The target is an inorganic diphosphatase from Perkinsus.

Target sequence: MRAKFEVATKEVHNPIRQDRRSDGRLRYYGKEPSFNYGALPQTWEDPSVQDEETKLYGDRDPLDLVELGDRPIPTGTVAEVKVLGCFCLLDQGEVDWKVLAINTDDAMSERINSLDDLARYMPGRAEEVMHWFRTYKMLEGKPENEIGYGGRLLPLEKAEKVITSAHKQWEKLIVEVGAKEYWVPRTKK

Starting binder sequence: MKNKRYSFISINEDDYKLRKLLALGILPEVDKDGKIKGVPASIFVDEESKKKEKKIIEKVLKELEK

This is the structural model for those sequences.
């Protein structure tokens, strides 16, 4: 089960509160992926920006990242990663990039620096991840997702262009929109 | 070394408000009650990139004070 959170956007630092079960244990959502999942901070997939190949638009979310190491990373934890590549999930007609990465602390980190290394040292791992994202919403009665760019994993160079673009889209968001919708930390130091 | 390092925060895919907070650069530590206690994290781990990001954040914060 995954942790269920809510955001109190009017409080300092926009606190996230995790729901609890009646027995005091944290409440989690149902299906668990076989990988660590989250996002790259300071990224945004701007819904007004069209992806040239798919002709579809961003999904208004931060850029998603899949971390493939063996050690679980608890929700809310920040880790340092190396990016390996990406794939372009098409979810309900929107672009939803998934970046593949490995924790720099993982035992295999020094050996895995590319999609070729990933295939060599963790055969089938990337395919398992793509299959998960193609099918995971079917439990909710939604259709199977497609993967753009011919269904292919895309190399590190493409992933870094996607990251750079999403970070620039975040910069634009912060300047034009962010403060009116969210509390933003104010540093005087 | 060729591979650039990035920050990653583990989050629940289904919580879209947390995802919008990540777009604003708010990546806090979460306490046992789910409350955010930390400060925003940078996407970058190298010092030169962090310096550039800091200037952007300072500019945004100054605009918010108007």
């Amino acid at each position: 089960m995954r942790a269920k959170f809510e955001v109190a956007t009017k409080e300092v630092h926009n606190p996230i509160r995790q729901d609890r079960r009646s027995d005091g244990r944290l409440r989690y959502y149902g299906k668990e992926p076989s990988f660590n999942y989250g996002a790259l901070p300071q990224t945004w997939e701007d819904p007004s920006v069209q992806d040239e190949e798919t002709k579809l638009y961003g999904d208004r979310d931060p850029l998603d990242l899949v971390e493939l190491g063996d050690r679980p990373i608890p929700t809310g934890t920040v880790a340092e990663v190396k990016v390996l590549g990406c794939f372009c999930l098409l979810d309900q007609g929107e672009v939803d990039w998934k970046v593949l990465a490995i924790n720099t602390d993982d035992a295999m980190s020094e050996r895995i620096n590319s999609l070729d290394d990933l295939a060599r040292y963790m055969p089938g791992r990337a395919e398992e991840v793509m299959h998960w994202f193609r099918t995971y919403k079917m439990l909710e009665g939604k259709p199977e997702n497609e993967i753009g760019y011919g269904g292919r994993l895309l190399p590190l160079e493409k992933a870094e262009k996607v990251i750079t673009s999403a970070h620039k889209q975040w910069e634009k968001l912060i300047v034009e929109v962010g403060a009116k919708e969210y509390w933003v930390p104010r540093t005087k130091k | 070394m060729k591979n650039k390092r990035y920050s990653f925060i583990s989050i629940n895919e289904d919580d879209y408000k947390l995802r919008k907070l990540l777009a604003l650069g708010i990546l806090p530590e979460v306490d046992k009650d789910g409350k955010i206690k930390g400060v925003p994290a940078s996407i970058f781990v190298d010092e030169e990139s962090k310096k550039k990001e800091k200037k952007i954040i300072e500019k945004v914060l100054k605009e918010l004070e108007k």

All structures and binding effects described here are computed predictions, and none has been measured.

## Positions 11, 13 and 22

Would Ile11Gln + Glu13Met + Leu22His give the binder a firmer predicted hold on the target? No, about the same as before. Neither the starting design nor this variant settles into a reliable placement, so there are no contacts to compare. The starting design remains the parent sequence.

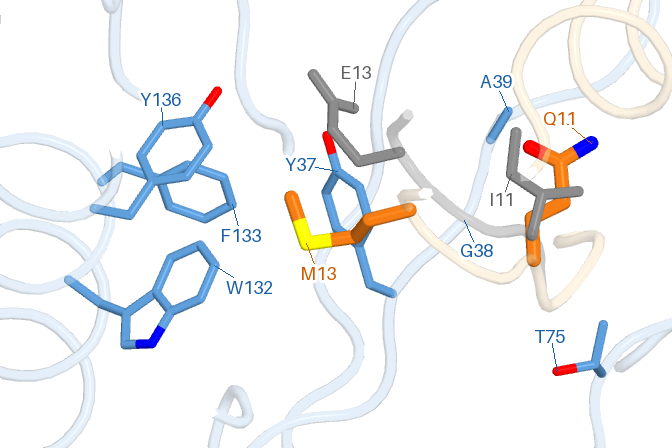
Ile11Gln and Glu13Met with target Tyr37, Gly38 and Tyr136, showing old side chains in gray, new ones in orange and target residues in blue. Here and below, any dashes link polar atoms that lie close in one sampled model; the text counts only contacts that most of the models share.

## Positions 21 and 45

Is Leu21Val + Val45Thr predicted to improve on the parent sequence? Yes, and the binder now has a defined position. Its Val21 rests against target Trp183, while its Thr45 hydrogen-bonds to target Glu80. Threonine keeps valine's shape but adds a hydroxyl, which suits an acidic neighbor, though either mutation could be responsible. Both are carried forward.

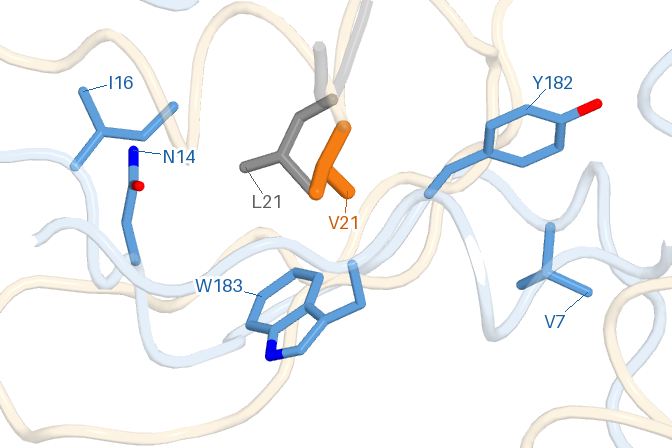
Leu21Val with target Tyr182 and Trp183.

## Positions 7 and 10

Does Ser7Val + Ser10Leu tend to improve or spoil predicted binding? It spoils it badly, and the placement becomes uncertain again. In the parent sequence, both serines lie in the binder's first strand. Ser7 touches target Pro41, and Ser10 hydrogen-bonds to the backbone of target Ile73 while pairing with Gly76 and Thr77. Bulkier side chains without hydroxyls may disrupt this close fit.

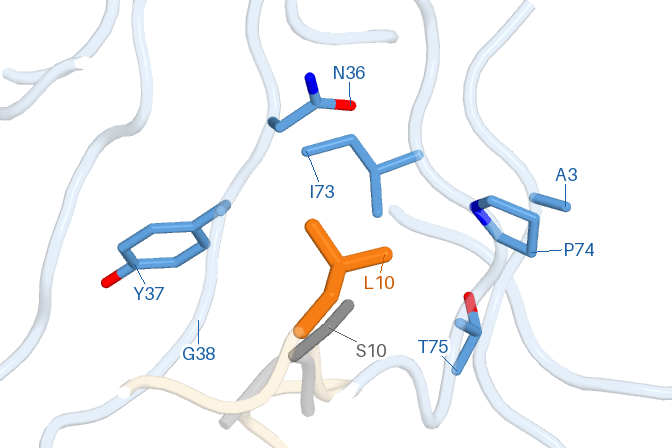
Ser10Leu with target Ile73, Pro74 and Thr75.

## Positions 16, 43 and 61

How should Tyr16Glu + Ile43Leu + Leu61Ile affect complex formation? It is predicted to change little. In the binder's first helix, Glu16 replaces a hydrogen bond to target Asp61 with a like charge nearby. Binder Leu43 adds contacts with target Leu40, Thr43 and Ile163, while position 61 stays off the interface. Gains and losses may cancel, and the parent sequence stands.

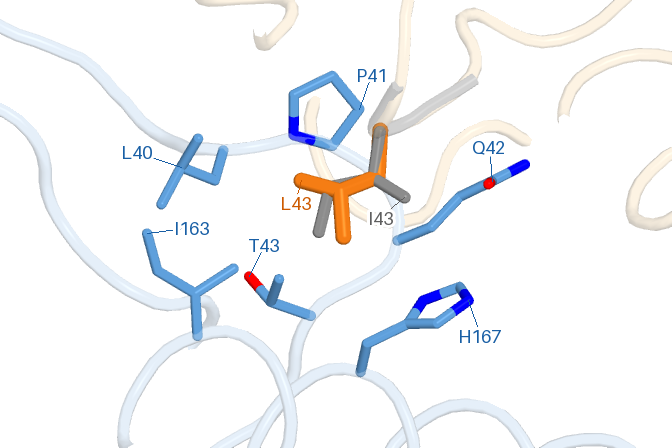
Ile43Leu with target Leu40, Thr43, Ile163 and His167.

## Positions 22, 41 and 53

With Leu22Ala + Ala41Val + Glu53Gln, would the binder be expected to hold on more firmly? Yes, more firmly. In its second helix, Gln53 removes a negative charge near target Glu171 and hydrogen-bonds to target Gln42, though the bond to His167 goes. Binder Val41 reaches target Val78 as well as Pro41, and Ala22 makes only light contact.

Less repulsion and fuller packing are plausible causes, but the binder also shifts, gaining hydrogen bonds to target Trp170 and Ala179. All three mutations join the parent sequence.

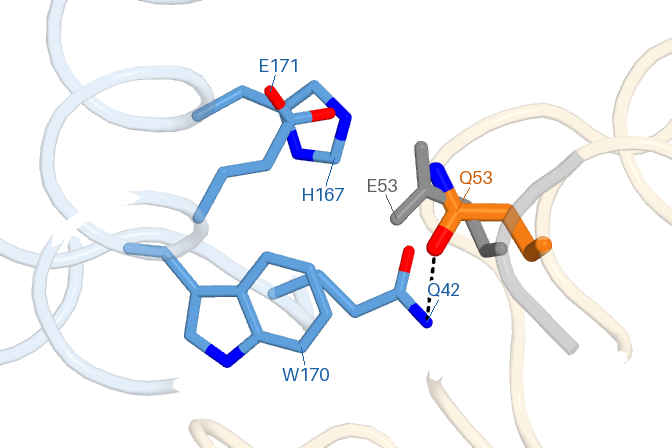
Glu53Gln with target Gln42, His167 and Glu171.

## Positions 17 and 27

Is the Lys17Ile + Leu27Ala variant a predicted improvement? No, it is roughly equal and is not kept. Binder Ile17 meets target Glu11, where lysine had no lasting contact, but a hydrocarbon offers an acid little. Binder position 27 only grazes target Gly76 and Val78 with either side chain.

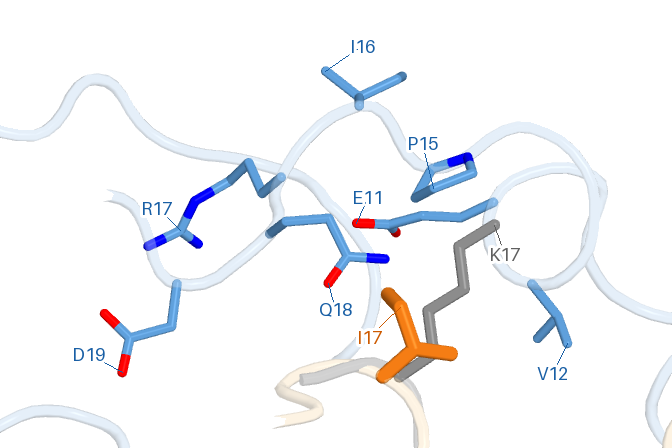
Lys17Ile with target Glu11, Val12 and Pro15.

## Positions 6, 22 and 45

Does Tyr6Leu + Ala22Met + Thr45Lys help or harm modelled binding? It harms it. Binder Leu6 still fits against target Leu40, Val83 and Ile163 but cannot make tyrosine's hydrogen bond to Glu160. Binder Lys45 loses the hydrogen bond to target Glu80 and forms no salt bridge despite its charge, while Met22 only skims the surface. The two missing hydroxyls may explain the setback.

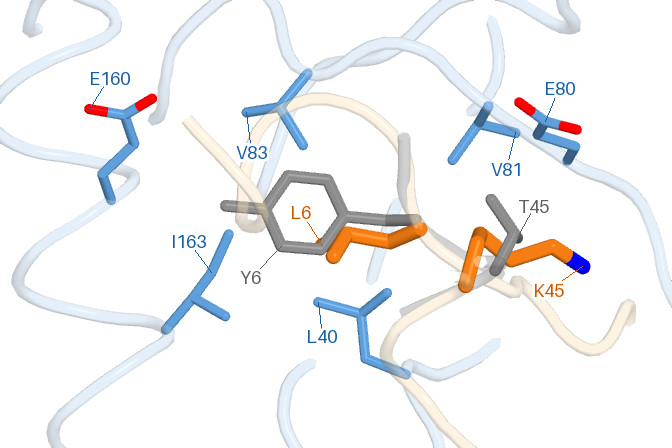
Tyr6Leu and Thr45Lys with target Leu40, Glu80, Val83 and Glu160.

## Positions 3 and 25

What is the predicted effect of Asn3Glu + Gly25Met on complex formation? It is strongly disfavored. Binder Asn3 hydrogen-bonds to the backbones of target Val83 and Asn113, and glutamate, whose side chain cannot donate such bonds, loses both. Met25 gains little contact and may strain a binder loop that needs glycine's flexibility. The binder shifts, losing contacts with target Tyr182 and Trp183 and a hydrogen bond to Trp170.

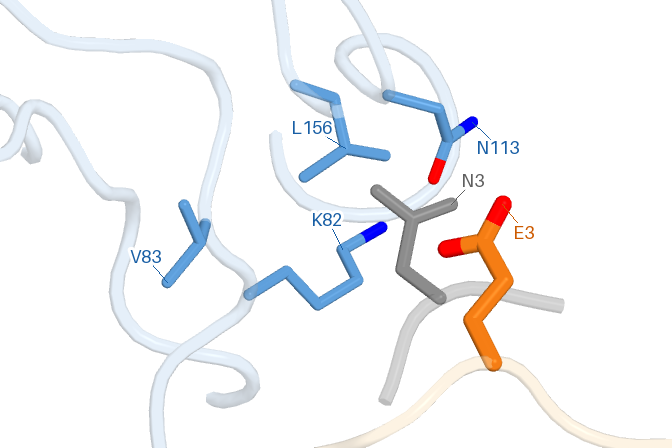
Asn3Glu with target Lys82, Val83 and Asn113.

## Positions 24 and 43

Would Leu24Asp + Ile43Leu tighten the predicted grip? No, it stays about as firm, and the parent sequence is unchanged. Binder Asp24 keeps target Tyr182 but gives up leucine's nonpolar contacts with Ala179 and Trp183. Binder Leu43 again reaches target Leu40, Thr43 and Ile163. It may offset the loss, or neither change may matter much.

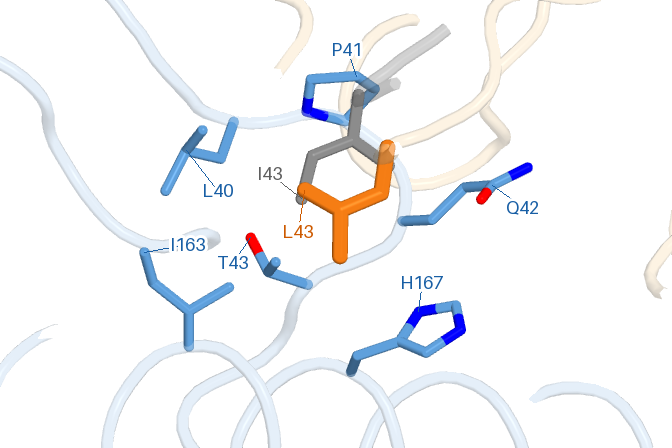
Ile43Leu with target Leu40, Gln42, Ile163 and His167.

## Positions 23 and 36

Does Ala23Gln + Ile36Glu rank above the parent sequence in predicted binding? Yes, it is an improvement. In the binder's first helix, Gln23 keeps alanine's contacts and adds hydrogen bonds to the backbones of target Thr43, Arg60 and Asp61. Its long amide side chain reaches groups that a methyl cannot. Binder Glu36 only brushes target Thr187, so glutamine seems the likelier cause, though it is not tested alone. Both are carried forward.

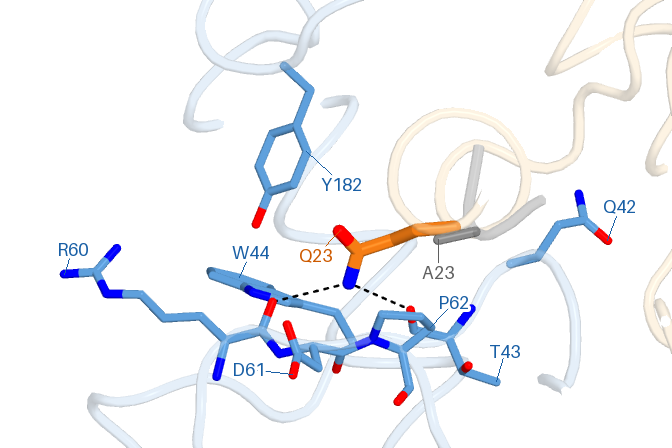
Ala23Gln with target Thr43, Arg60 and Asp61.

## Positions 14 and 28

Is Asp14Glu + Pro28Val expected to improve or spoil binding? It tends to spoil it. Neither original residue has a lasting target contact. Binder Glu14 now meets target Tyr29, and Val28 lightly touches target residues 5 to 8. These contacts do not explain the decline, although proline's rigidity may help shape the binder.

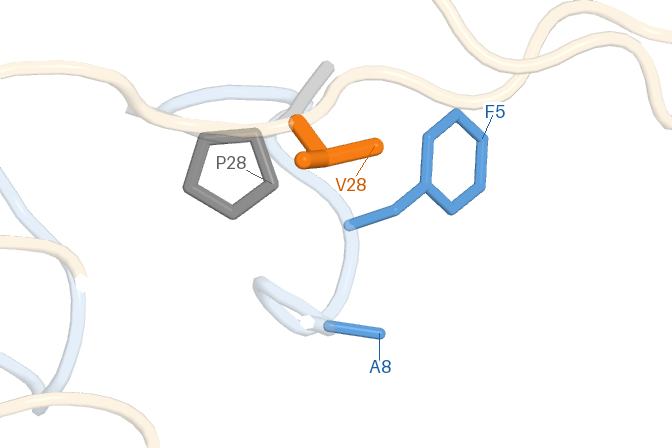
Pro28Val with target Phe5 and Ala8.

## Positions 10 and 36

What does Ser10Lys + Glu36Lys do to the modelled complex? It makes its formation less favorable. Binder Lys10 preserves the backbone pairing and touches more of the target, but loses serine's hydrogen bonds to the backbones of target Ile73 and Pro74. Binder Lys36 drops the faint contact with target Thr187. Together with the earlier leucine variant, this suggests a need for a small hydrogen-bond donor at position 10.

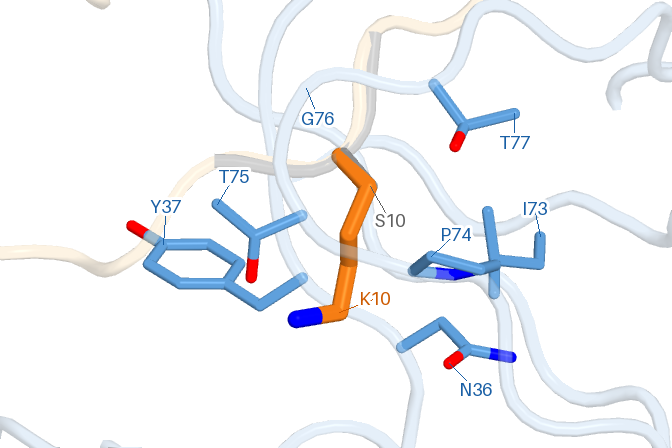
Ser10Lys with target Asn36, Ile73, Pro74 and Thr75.

## Positions 11 and 13

Would Ile11Phe + Glu13Pro make the computed hold firmer? Yes, it would. Binder Phe11 keeps its backbone bond with target Tyr37 and extends its contact from Gly38 to Ala39, small residues that leave room for a flat ring. Binder Pro13 stays against target Tyr37 and may stiffen its own loop, though glutamate's bond to target Tyr136 is lost. Elsewhere, binder Pro28 and Val30 gain contacts with target Pro185 and Arg186, respectively. The pair enters the parent sequence.

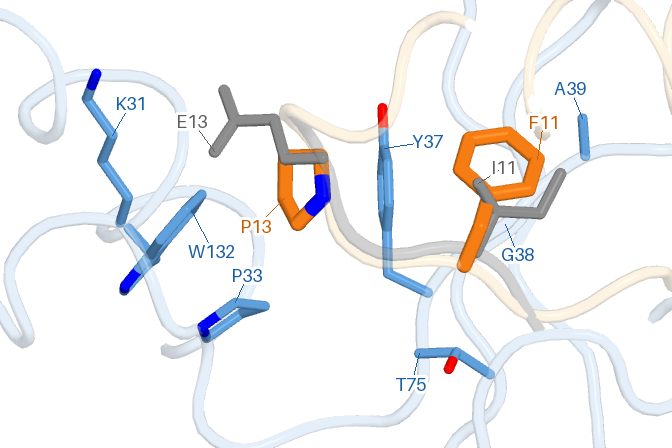
Ile11Phe and Glu13Pro with target Tyr37, Gly38 and Ala39.

## Positions 12, 18 and 29

Is Asn12Lys + Leu18Glu + Glu29Lys a predicted advance? No, it is a step backward. Binder Glu18 trades leucine's contact with target Gly76 for one with Thr75, possibly placing a charge where a nonpolar group fits better. Binder Lys12 makes only glancing contact, and Lys29 loses a slight touch on target Arg186, which may repel it. Contacts with target Ile174 and Val184 also disappear.

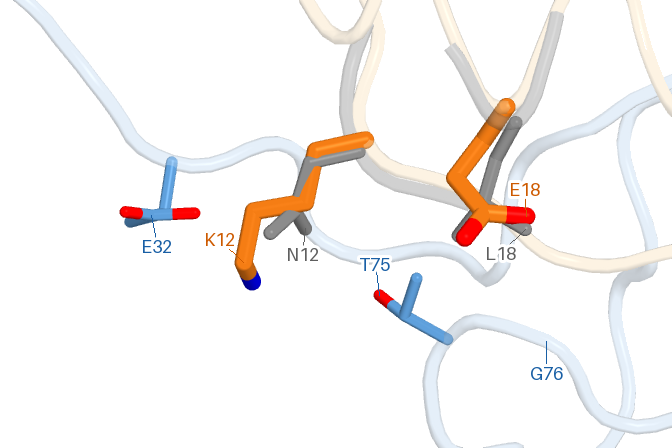
Asn12Lys and Leu18Glu with target Glu32, Thr75 and Gly76.

## Positions 8, 28 and 36

Does Phe8Tyr + Pro28Ala + Glu36Ile strengthen or weaken predicted binding? It weakens it greatly. Binder Phe8 sits in a pocket that includes target Leu65, Ile73, Ala79 and Val81. Tyrosine adds a hydrogen bond to the backbone of target Tyr37 but loses packing against Asn36 and Ala79.

In this parent sequence, binder Pro28 and Glu36 both engage the target's tail, spanning Trp183 to Thr187. Ala28 and Ile36 abandon it, including glutamate's hydrogen bonds to target Arg186 and Thr187. That loss may matter most, but the three effects cannot be separated.

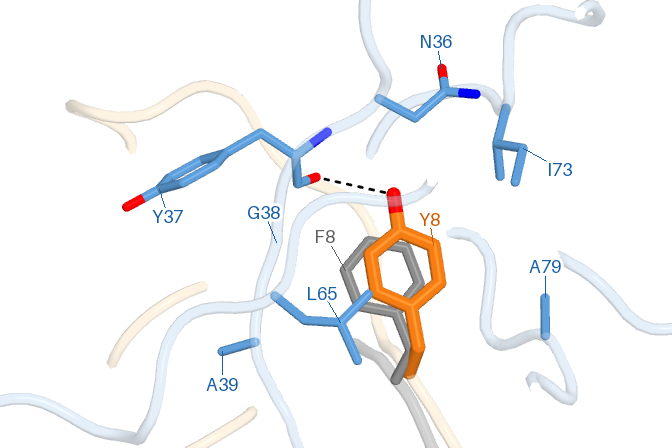
Phe8Tyr with target Tyr37, Leu65, Ile73 and Ala79.

## What the predictions favor

The best design carries Ile11Phe + Glu13Pro + Leu21Val + Leu22Ala + Ala23Gln + Ile36Glu + Ala41Val + Val45Thr + Glu53Gln. Its predicted binding is far better than that of the start, with a confidently modelled interface.

Final binder sequence: MKNKRYSFISFNPDDYKLRKVAQLGILPEVDKDGKEKGVPVSIFTDEESKKKQKKIIEKVLKELEK

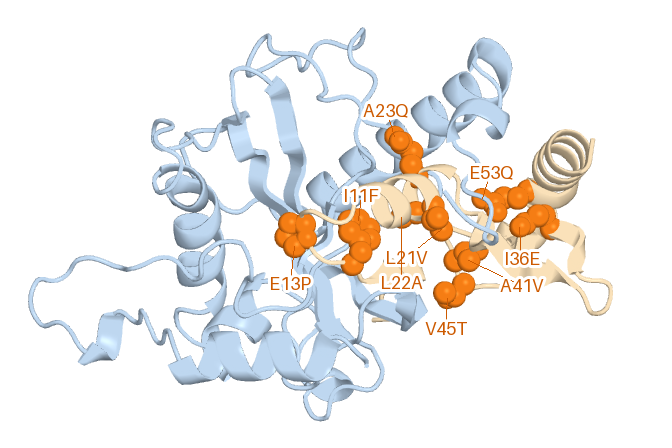
The final complex, with the target in pale blue, the binder in pale orange and the mutated side chains as orange spheres.

The predictions favor a binder whose residues 6 to 11 pair with the target's backbone at residues 37 to 39 and 76 to 81. Binder Phe8 fills the largely nonpolar pocket, Phe11 covers target Gly38 and Ala39, and Val41 meets target Pro41 and Val78.

Around this core, they favor neutral hydrogen-bonding side chains on the binder: Asn3, Ser10 and Gln23 for the target's backbone, Tyr6 for its Glu160, Thr45 for its Glu80 and Gln53 for its Gln42. Binder Arg5 and Arg19 form salt bridges with target acids, though neither is varied here. The target's tail is held by binder Pro28 and Glu36, with the nonpolar face of the second helix covering target Trp170 to Trp183.

Because mutations come in groups, each preference is an inference. On that basis, the predictions argue against bulk at binder position 10, acids at 3 or 53, removing the hydroxyls at 6 and 45, and replacing Gly25, Pro28 or Glu36.